# Fitting a minibinder to carbon monoxide dehydrogenase subunit G

How does a small protein grip a greasy surface? This site on carbon monoxide dehydrogenase subunit G, from Xanthomonadales, is largely helical and rich in leucine, phenylalanine and proline. Such side chains offer few hydrogen bonds, so a binder must find other ways to complement them.

Target sequence, possibly a single domain: MGIRLVARQRFAVPIAEVFALCTDAQRFPAVFPGYGPIPAIRRIVLDGPLAVGSRRQIHNSDGSILDETIHVLQPPLRHAYRLSGFRAPFAWLVRQGEADWQLQPDGDGCSVEWSYLFEPVSALARPFAGLLLRGFMQPAMQRCLGCMQQALAATR

Starting binder, 72 residues with three helices: QKSPFSDAEFDEFFELMKEIFEMAEGNEELQREIREAVERVEESGDFDEEMRELMKAMRKLLEKYKRKRRRR

Backbone model:
């Protein structure tokens, strides 16, 4: 079975602006600094407009490159994609991840639920992957949402 | 936040994982002992403590099975 992580944040910012930031290849790296062994995103490479079926390359601060394939793009409510291409040592524990951003109106702002479902490489790897993901990926996701909140607040 | 392991601690974590998984391949008794050790650790609620206790338990299991292999 997979390992599910969920990060949540309310934004006092219009939903369309939050959605635009989380899908913007140019701006998103600045709001994903990582945490512990989870690297910062250095840049995102995307050929052409973002669409369902697009492939997006995540170039990380540790030199790794991850691949994302977009499954859902429903502005301003939902964005989902599969993340793969992990390398050692993380690849020894986790095969791939599925990300899901769900936004909903919340007063004059919005609420965001960002989840990941990670696939461990084996039943034996699962508890080790779970510990690492809960300890570092979960905080990295929450840190990202916090950075987004700060960035969007600064433009108002 | 006081939680993050150092780079050296992460390197040790991954090397220990690699060693114990290699030793556990084809060894159902060790696989069971690993699972039981993880279950005991997951209940603490303190991430740093859970990681360090898991590493301690894995080092102990690795030494146990290294001794068994040397004596055979």
């Amino acid at each position: 079975m997979g390992i599910r992580l969920v990060a949540r944040q309310r934004f006092a910012v219009p939903i369309a602006e939050v959605f635009a930031l989380c899908t913007d290849a140019q701006r998103f790296p600045a709001v994903f600094p990582g945490y512990g062994p989870i690297p910062a995103i250095r840049r995102i490479v995307l050929d052409g407009p973002l669409a369902v079926g697009s492939r997006r390359q995540i170039h990380n601060s540790d030199g790794s490159i991850l691949d994302e394939t977009i499954h859902v793009l429903q502005p301003p409510l939902r964005h989902a994609y599969r993340l793969s291409g992990f390398r050692a040592p993380f690849a020894w524990l986790v095969r791939q991840g599925e990300a899901d951003w769900q936004l909903q109106p919340d007063g004059d702002g919005c609420s965001v639920e960002w989840s990941y479902l990670f696939e461990p490489v084996s039943a034996l790897a699962r508890p080790f992957a779970g510990l690492l993901l809960r300890g570092f990926m979960q905080p990295a996701m929450q840190r990202c949402l916090g950075c987004m909140q700060q960035a969007l607040a600064a433009t108002r | 936040q006081k939680s993050p392991f150092s780079d050296a601690e992460f390197d040790e974590f991954f090397e220990l994982m690699k060693e114990i998984f290699e030793m556990a391949e084809g060894n159902e008794e060790l696989q069971r002992e690993i699972r039981e050790a993880v279950e005991r650790v997951e209940e603490s609620g303190d991430f740093d403590e859970e990681m360090r206790e898991l590493m301690k338990a894995m080092r102990k299991l690795l030494e146990k099975y290294k001794r068994k292999r040397r004596r055979r």

All structures and binding effects here come from computation, not experiment. Each trial mutates the best design so far and is compared with it. Mutated residues always belong to the binder, and their partners are labelled as the target's.

## Trial 1: Phe10 to Asn, Glu50 to Gln

Q: Phe10, in helix 1, rests on target Gly36, Pro37 and Phe136. Glu50, in helix 3, meets target Leu131. Is the predicted result better, worse or a tie?

A: Worse. Gln50 keeps its partner, but Asn10 reaches only target Pro37. A small polar amide probably covers this oily patch poorly.

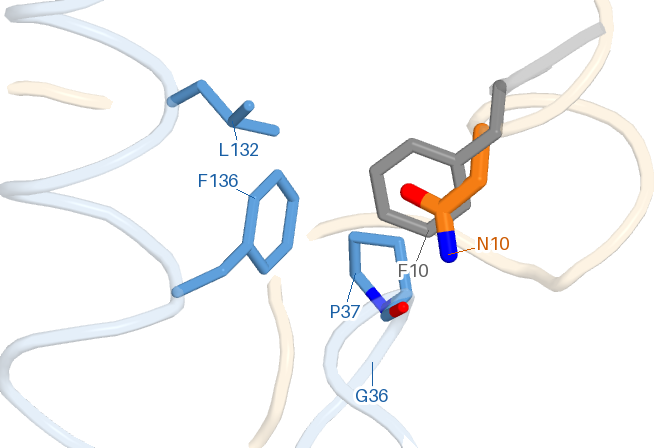
Phe10 to Asn near target Gly36, Pro37, Leu132 and Phe136, with the old side chain gray, the new one orange and target residues blue. Only one of the repeated predictions is pictured each time, with dashes for its possible hydrogen bonds; the text counts only contacts that most of the models share.

## Trial 2: Lys18 to Glu, Leu54 to Lys

Q: Lys18 lies against target Trp92, and Leu54 against target Phe128 and Leu131. Should the variant bind more weakly or more strongly?

A: More weakly, by prediction. Glu18 still meets target Trp92. Lys54 loses target Phe128 and brings positive charge near target Arg134, so repulsion may contribute.

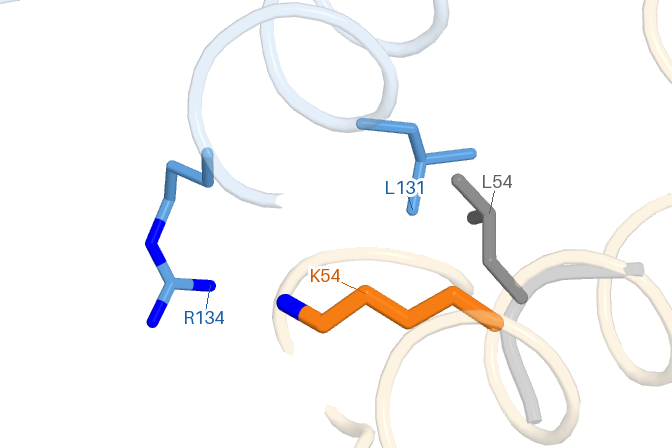
Leu54 to Lys near target Leu131 and Arg134, with the old binder overlaid on the new pose.

## Trial 3: Glu42 to Met, Phe47 to Ser

Q: Glu42, in helix 2, has no steady partner. Phe47, in a loop, covers target Leu131, Gly135 and Phe136. Would these mutations improve the binder?

A: Probably not; predicted binding looks about unchanged. Ser47 only grazes target Gly135, but Met42 reaches target Leu131 and binder Met51 gains target Phe136. The methionines may make up for the missing ring.

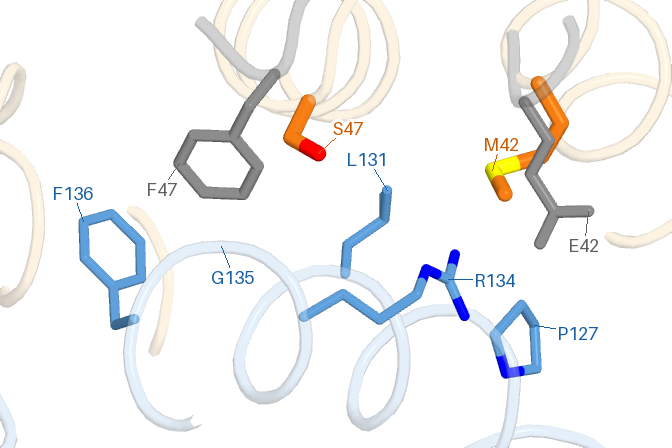
Phe47 to Ser and Glu42 to Met near target Leu131, Arg134, Gly135 and Phe136.

## Trial 4: Gln1 to Asn, Phe13 to Val, Met51 to Leu

Q: Gln1 touches target Tyr35, Phe13 touches target Phe128, and Met51 touches target Leu131. Does modelled binding go up, down or stay flat?

A: Down. Leu51 adds target Leu132, but Asn1 makes only faint contact and Val13 has no steady partner. Valine may be too short to replace the ring.

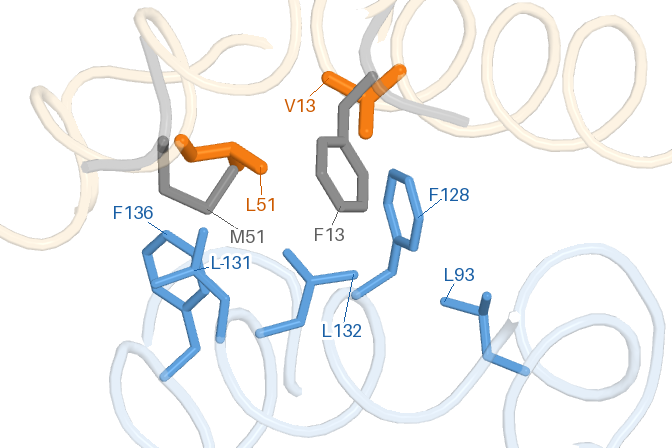
Met51 to Leu and Phe13 to Val near target Phe128, Leu131 and Leu132.

## Trial 5: Met17 to Trp

Q: Met17, in helix 1, leans on target Phe128. Would you tag the prediction better, worse or tie?

A: Tie, roughly. Trp17 hydrogen-bonds to the backbone of target Trp92 and spreads over target Leu93, Leu124, Ala125 and Phe128. Binder Phe21 loses most of those same partners, so the indole seems to take over surface that was already covered.

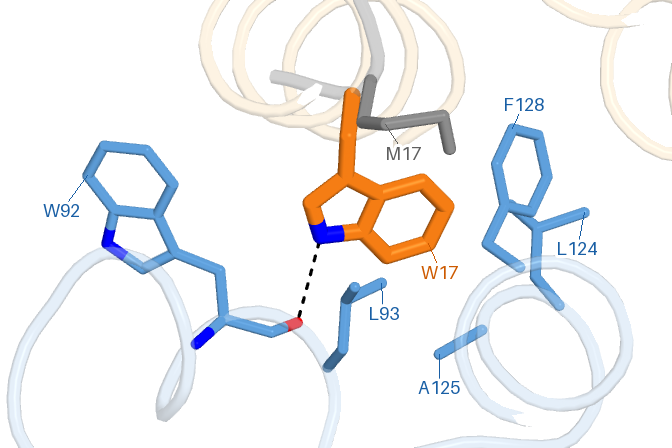
Met17 to Trp among target Trp92, Leu93, Leu124, Ala125 and Phe128.

## Trial 6: Met17 to Ile, Phe21 to Leu

Q: Met17 meets target Phe128, while Phe21, one turn along, spans target Leu93, Leu124, Ala125 and Phe128. Is weaker or stronger binding expected?

A: Much stronger, most likely, and both mutations carry forward. Ile17 retains target Phe128, and Leu21 keeps its old partners except target Leu93. The contacts do not explain so large a gain, though compact branched side chains may let the helix sit more comfortably.

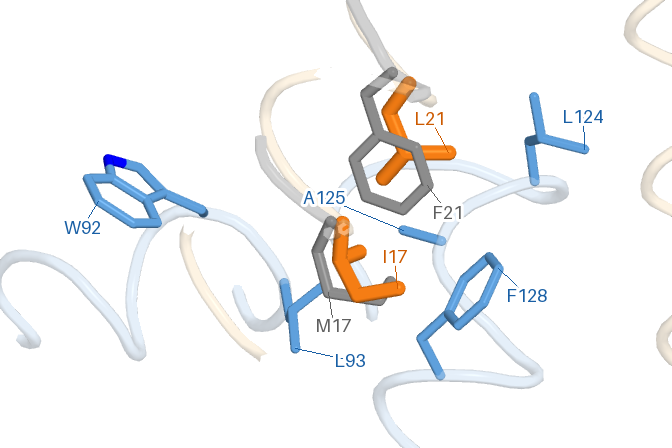
Phe21 to Leu and Met17 to Ile near target Leu93, Leu124, Ala125 and Phe128.

## Trial 7: Ala24 to Gly

Q: Ala24, in helix 1, just brushes target Leu124. Would glycine make a better binder?

A: Probably yes, the prediction says, and Gly24 is kept. Its own contact stays faint, but binder Phe13, Ile17 and Ile20 gain target Leu132, Leu93 and Phe128, respectively, while some other contacts lapse. Glycine usually destabilizes helices, yet removing this methyl group may let helix 1 settle against the target.

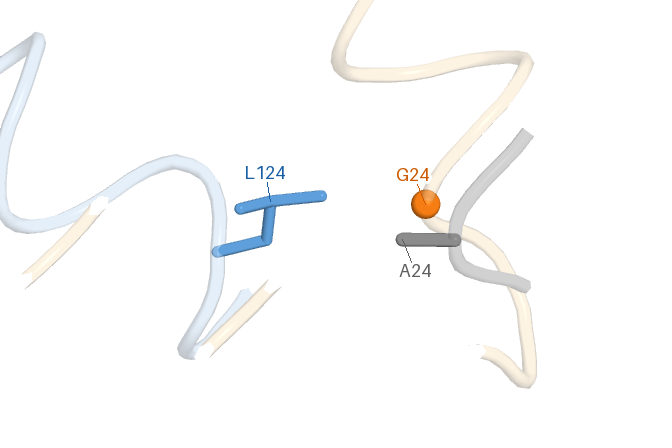
Ala24 to Gly beside target Leu124.

## Trial 8: Met51 to Ile, Leu54 to Ala

Q: In helix 3, Met51 rests on target Leu131, which Leu54 now only skims. Up, down or flat for predicted binding?

A: Down. Both new residues touch target Leu131 only lightly, and binder Phe47 loses target Phe136. Helix 3 may be covering this part of the site less snugly.

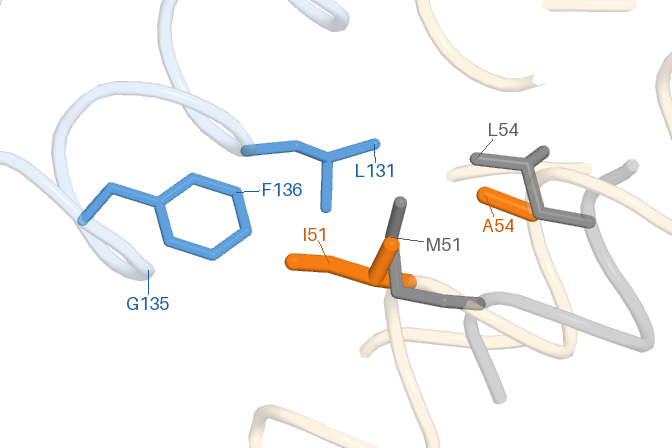
Met51 to Ile and Leu54 to Ala near target Leu131, Gly135 and Phe136.

## Trial 9: Phe14 to Ile, Val38 to Ile, Met51 to Tyr

Q: Phe14 sits against target Pro89 and Leu132, Val38 against target Pro127 and Phe128, and Met51 against target Leu131. Is the computed verdict better, worse or a tie?

A: Worse. Ile38 keeps its partners, and Tyr51 adds a hydrogen bond to the backbone of target Leu131. Ile14 trades target Leu132 for Trp92, suggesting a poorer fit, though any of the mutations could contribute.

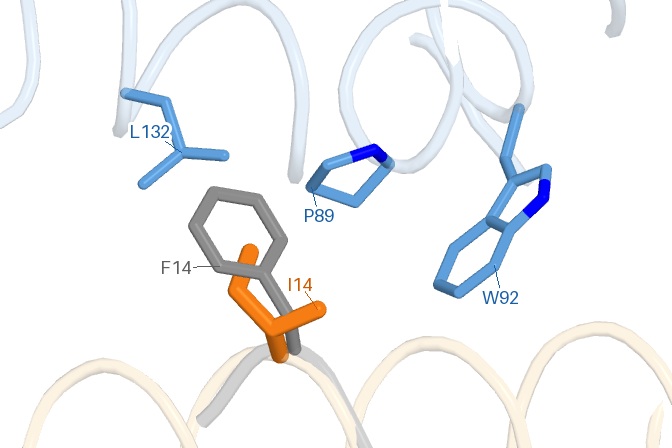
Phe14 to Ile near target Pro89, Trp92 and Leu132.

## Trial 10: Lys18 to His, Leu21 to Gly

Q: Lys18 and Leu21 both touch target Trp92, and Leu21 also meets target Leu124 and Ala125. Would binding weaken or strengthen?

A: It is predicted to weaken greatly. His18 stays on target Trp92, but Gly21 hardly reaches target Leu124. A second glycine near binder Gly24 may loosen the helix as well as uncover the target, and histidine may share the blame.

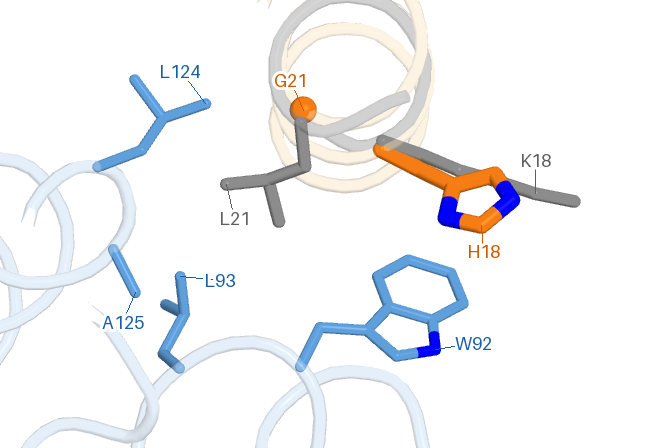
Leu21 to Gly and Lys18 to His near target Trp92, Leu93, Leu124 and Ala125.

## Trial 11: Lys2 to Leu, Ser3 to Ala, Leu54 to Val

Q: Lys2 and Ser3 graze target Tyr35, with Ser3 also near target Gly36 and Phe136. Leu54 skims target Leu131. Would this set improve the binder?

A: Probably not; the prediction is about the same. Leu2 and Ala3 have no steady partners, while Val54 rests on target Leu131. The binder's N-terminal contacts seem to matter little, and valine appears adequate at 54.

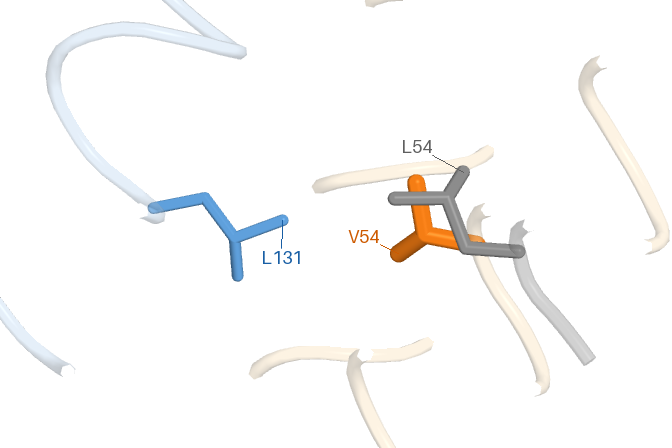
Leu54 to Val beside target Leu131.

## Trial 12: Phe14 to Trp, Ile34 to Val, Met58 to Lys

Q: Phe14 meets target Pro89 and Leu132. Ile34 touches target Leu124 and Phe128, and Met58 also touches that phenylalanine. Is computed binding up, down or flat?

A: Far down. Trp14 adds target Phe90, Trp92 and Leu93, but Val34 loses target Leu124, and Lys58 places a charge by target Phe128. Crowding, lost coverage and the cost of shielding a charge from water are all plausible causes.

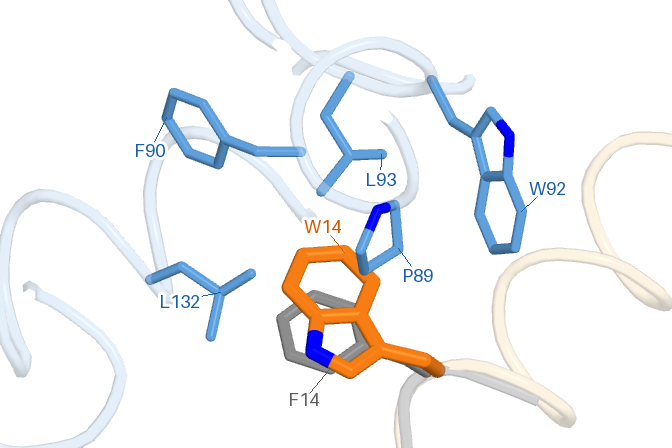
Phe14 to Trp among target Pro89, Phe90, Trp92, Leu93 and Leu132.

## Trial 13: Phe10 to Val, Phe14 to Asn, Glu42 to Asp

Q: Phe10 covers target Pro37 and Phe136, and Phe14 covers target Pro89 and Leu132. Glu42 now forms a salt bridge with target Arg134. Which tag fits the prediction: better, worse or tie?

A: Worse. Val10 and Asp42 have no steady partners, and Asn14 exchanges target Leu132 for Trp92. Each side chain is smaller than before, so lost reach is a likely cause.

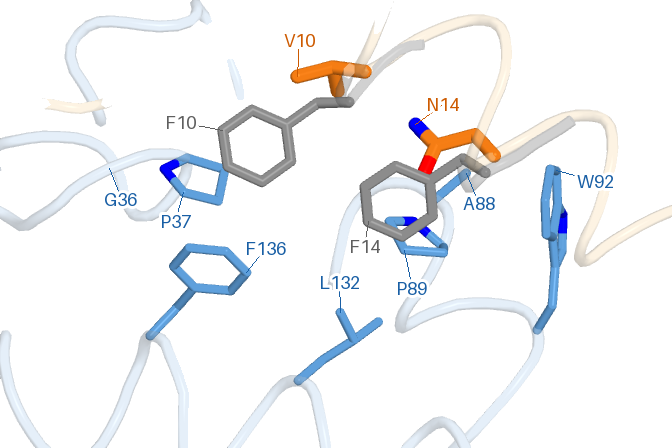
Phe14 to Asn and Phe10 to Val near target Pro37, Pro89, Trp92, Leu132 and Phe136.

## Trial 14: Phe14 to Leu, Phe47 to Leu, Met51 to Gln

Q: Phe14 lies on target Pro89 and Leu132. Phe47 and Met51 share target Leu131, with Phe47 extending to target Gly135 and Phe136. Weaker or stronger, by prediction?

A: Much weaker, most likely. The variant finds no reliable modelled position on the target, so its contacts cannot be read. Losing the ring at 14 while making 51 polar may undermine separate parts of the interface at once.

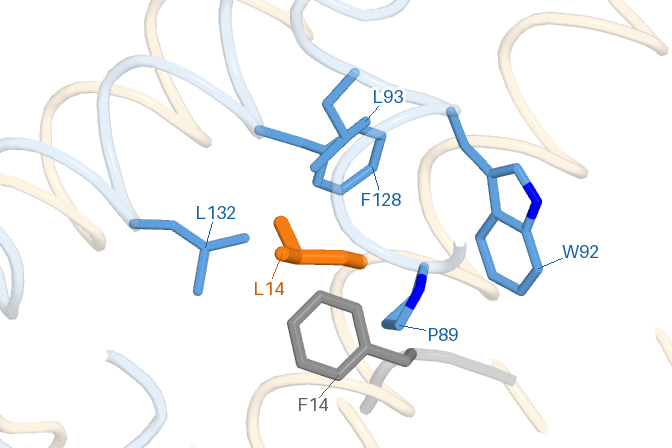
Phe14 to Leu near target Pro89, Trp92 and Leu132, with the variant overlaid on the earlier design's pose.

## Trial 15: Pro4 to Phe, Gln31 to Val, Ile34 to Lys

Q: Pro4 brushes target Tyr35. In helix 2, Gln31 and Ile34 both meet target Leu124, and Ile34 also meets target Phe128. Would the binder improve?

A: Probably not; predicted binding looks far worse, and the placement is too uncertain to assign contacts. Lys34 is a reasonable suspect, since it brings charge to a spot between nonpolar side chains.

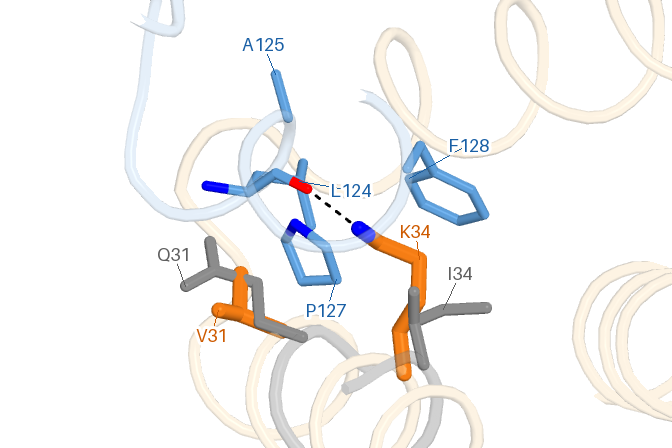
Ile34 to Lys and Gln31 to Val near target Leu124, Pro127 and Phe128.

## Trial 16: Phe10 to Met, Phe47 to Ile, Met51 to Leu

Q: Phe10 touches target Pro37 and Phe136, Phe47 touches target Leu131, Gly135 and Phe136, and Met51 touches target Leu131. Does expected binding go up, down or stay flat?

A: Up, and all three mutations carry forward. The old partners remain, Met10 adds target Leu132, and Leu51 adds target Phe136. Binder Phe14 gains target Phe90, Trp92 and Leu93, although binder Leu21 loses some contact. These nonaromatic side chains may fit together better around target Phe136. Leu51 also appeared in the unsuccessful trial 4, so the credit belongs to the combination.

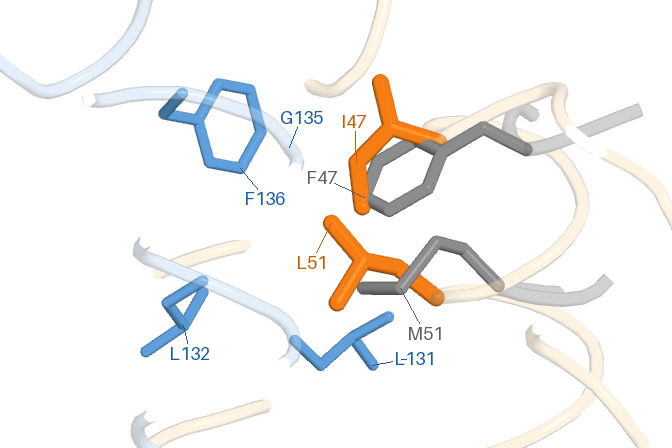
Phe47 to Ile and Met51 to Leu near target Leu131, Leu132, Gly135 and Phe136.

## Trial 17: Ser3 to Thr, Leu21 to Ala

Q: Ser3 has no steady partner, and Leu21 now rests only on target Leu124. Better, worse or tie in the prediction?

A: About a tie. Thr3 stays free, and Ala21 just grazes target Leu124. Bulk at 21 seems dispensable in this design. Alanine supports helices far better than glycine, which may explain the contrast with trial 10.

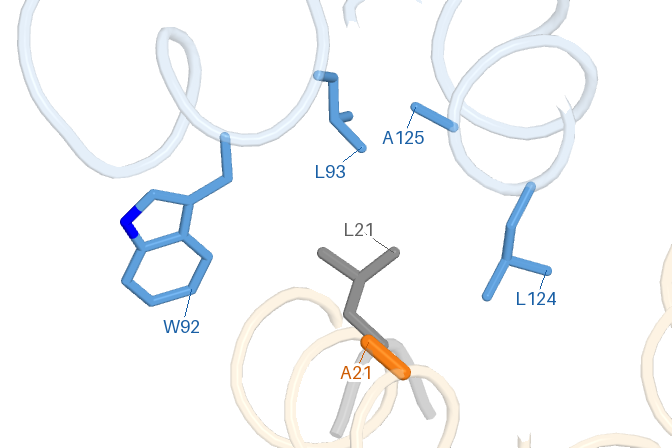
Leu21 to Ala near target Trp92, Leu93, Leu124 and Ala125.

## Trial 18: Lys2 to Leu, Met58 to Lys

Q: Lys2 makes no steady contact, and Met58, in helix 3, lies against target Phe128. Should binding be weaker or stronger?

A: Far weaker, by prediction. Leu2 brushes target Tyr35 and Lys58 still touches target Phe128, while several helix 1 contacts disappear. Leu2 was tolerated in trial 11, whereas both Lys58 variants fare very poorly. The likely problem is charge beside that target ring.

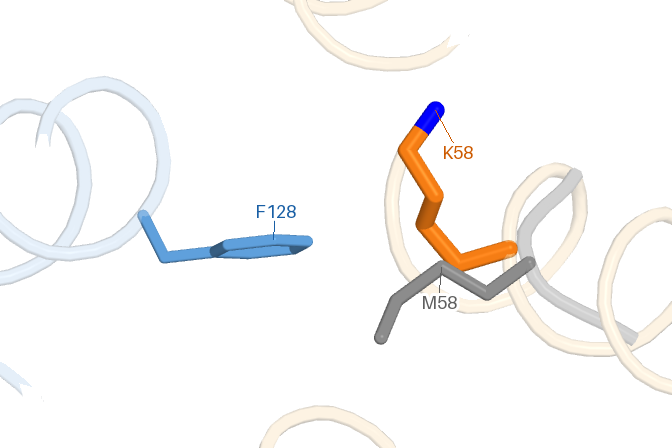
Met58 to Lys beside target Phe128.

## Trial 19: Ile34 to Thr

Q: Ile34 rests on target Leu124 and Phe128. Would threonine make the binder better?

A: Probably not; predicted binding looks worse. Thr34 keeps both partners, but binder Met10, Phe13 and Phe14 lose some of theirs. Threonine branches like isoleucine but is smaller and carries a hydroxyl, which probably suits this greasy spot less well.

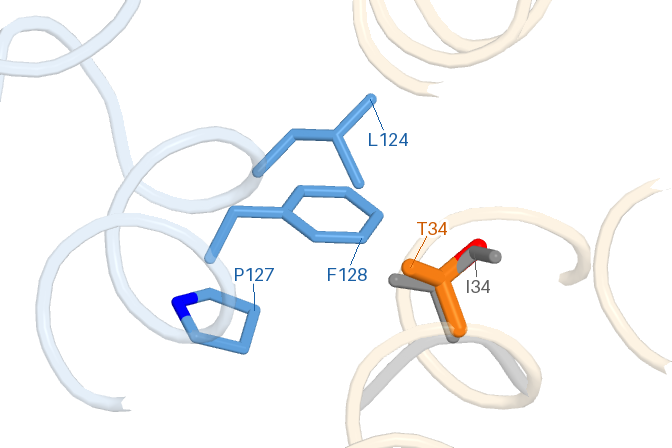
Ile34 to Thr near target Leu124, Pro127 and Phe128.

## The final design

The best design overall comes from trial 16 and carries Met10, Ile17, Leu21, Gly24, Ile47 and Leu51. It is predicted to bind far better than the start, with a confidently modelled interface.

Final sequence: QKSPFSDAEMDEFFELIKEILEMGEGNEELQREIREAVERVEESGDIDEELRELMKAMRKLLEKYKRKRRRR

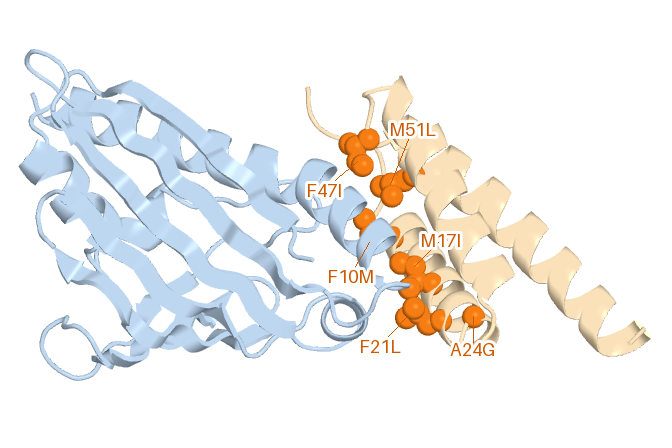
The final complex, with the target pale blue, the binder pale orange and side chains that differ from the start as orange spheres.

## What this target wants

The predictions favor a well-fitted nonpolar face. Binder Phe13, Ile17, Ile20, Ile34, Leu54 and Met58 surround target Phe128, with isoleucine preferred at 34 and methionine over lysine at 58. Binder Met10, Ile47 and Leu51 work as a group around target Phe136, with the latter two also covering target Leu131.

Binder position 14 appears to want phenylalanine, which reaches target Pro89, Phe90, Trp92, Leu93 and Leu132. Every replacement fares worse, though always alongside other mutations. Near target Leu124, the predictions favor leucine or alanine at binder position 21 and glycine at 24. Binder Lys18 rests on target Trp92, and binder Glu42 supplies a salt bridge to target Arg134, though the bridge is not shown to be essential.

The predictions argue against lysine at binder positions 34, 54 and 58, short side chains at 10 and 13, and glycine at 21. Extra bulk or an added hydrogen bond is no assurance of better predicted binding, since the improvements here all come from slimmer or similarly sized side chains that keep the interface nonpolar.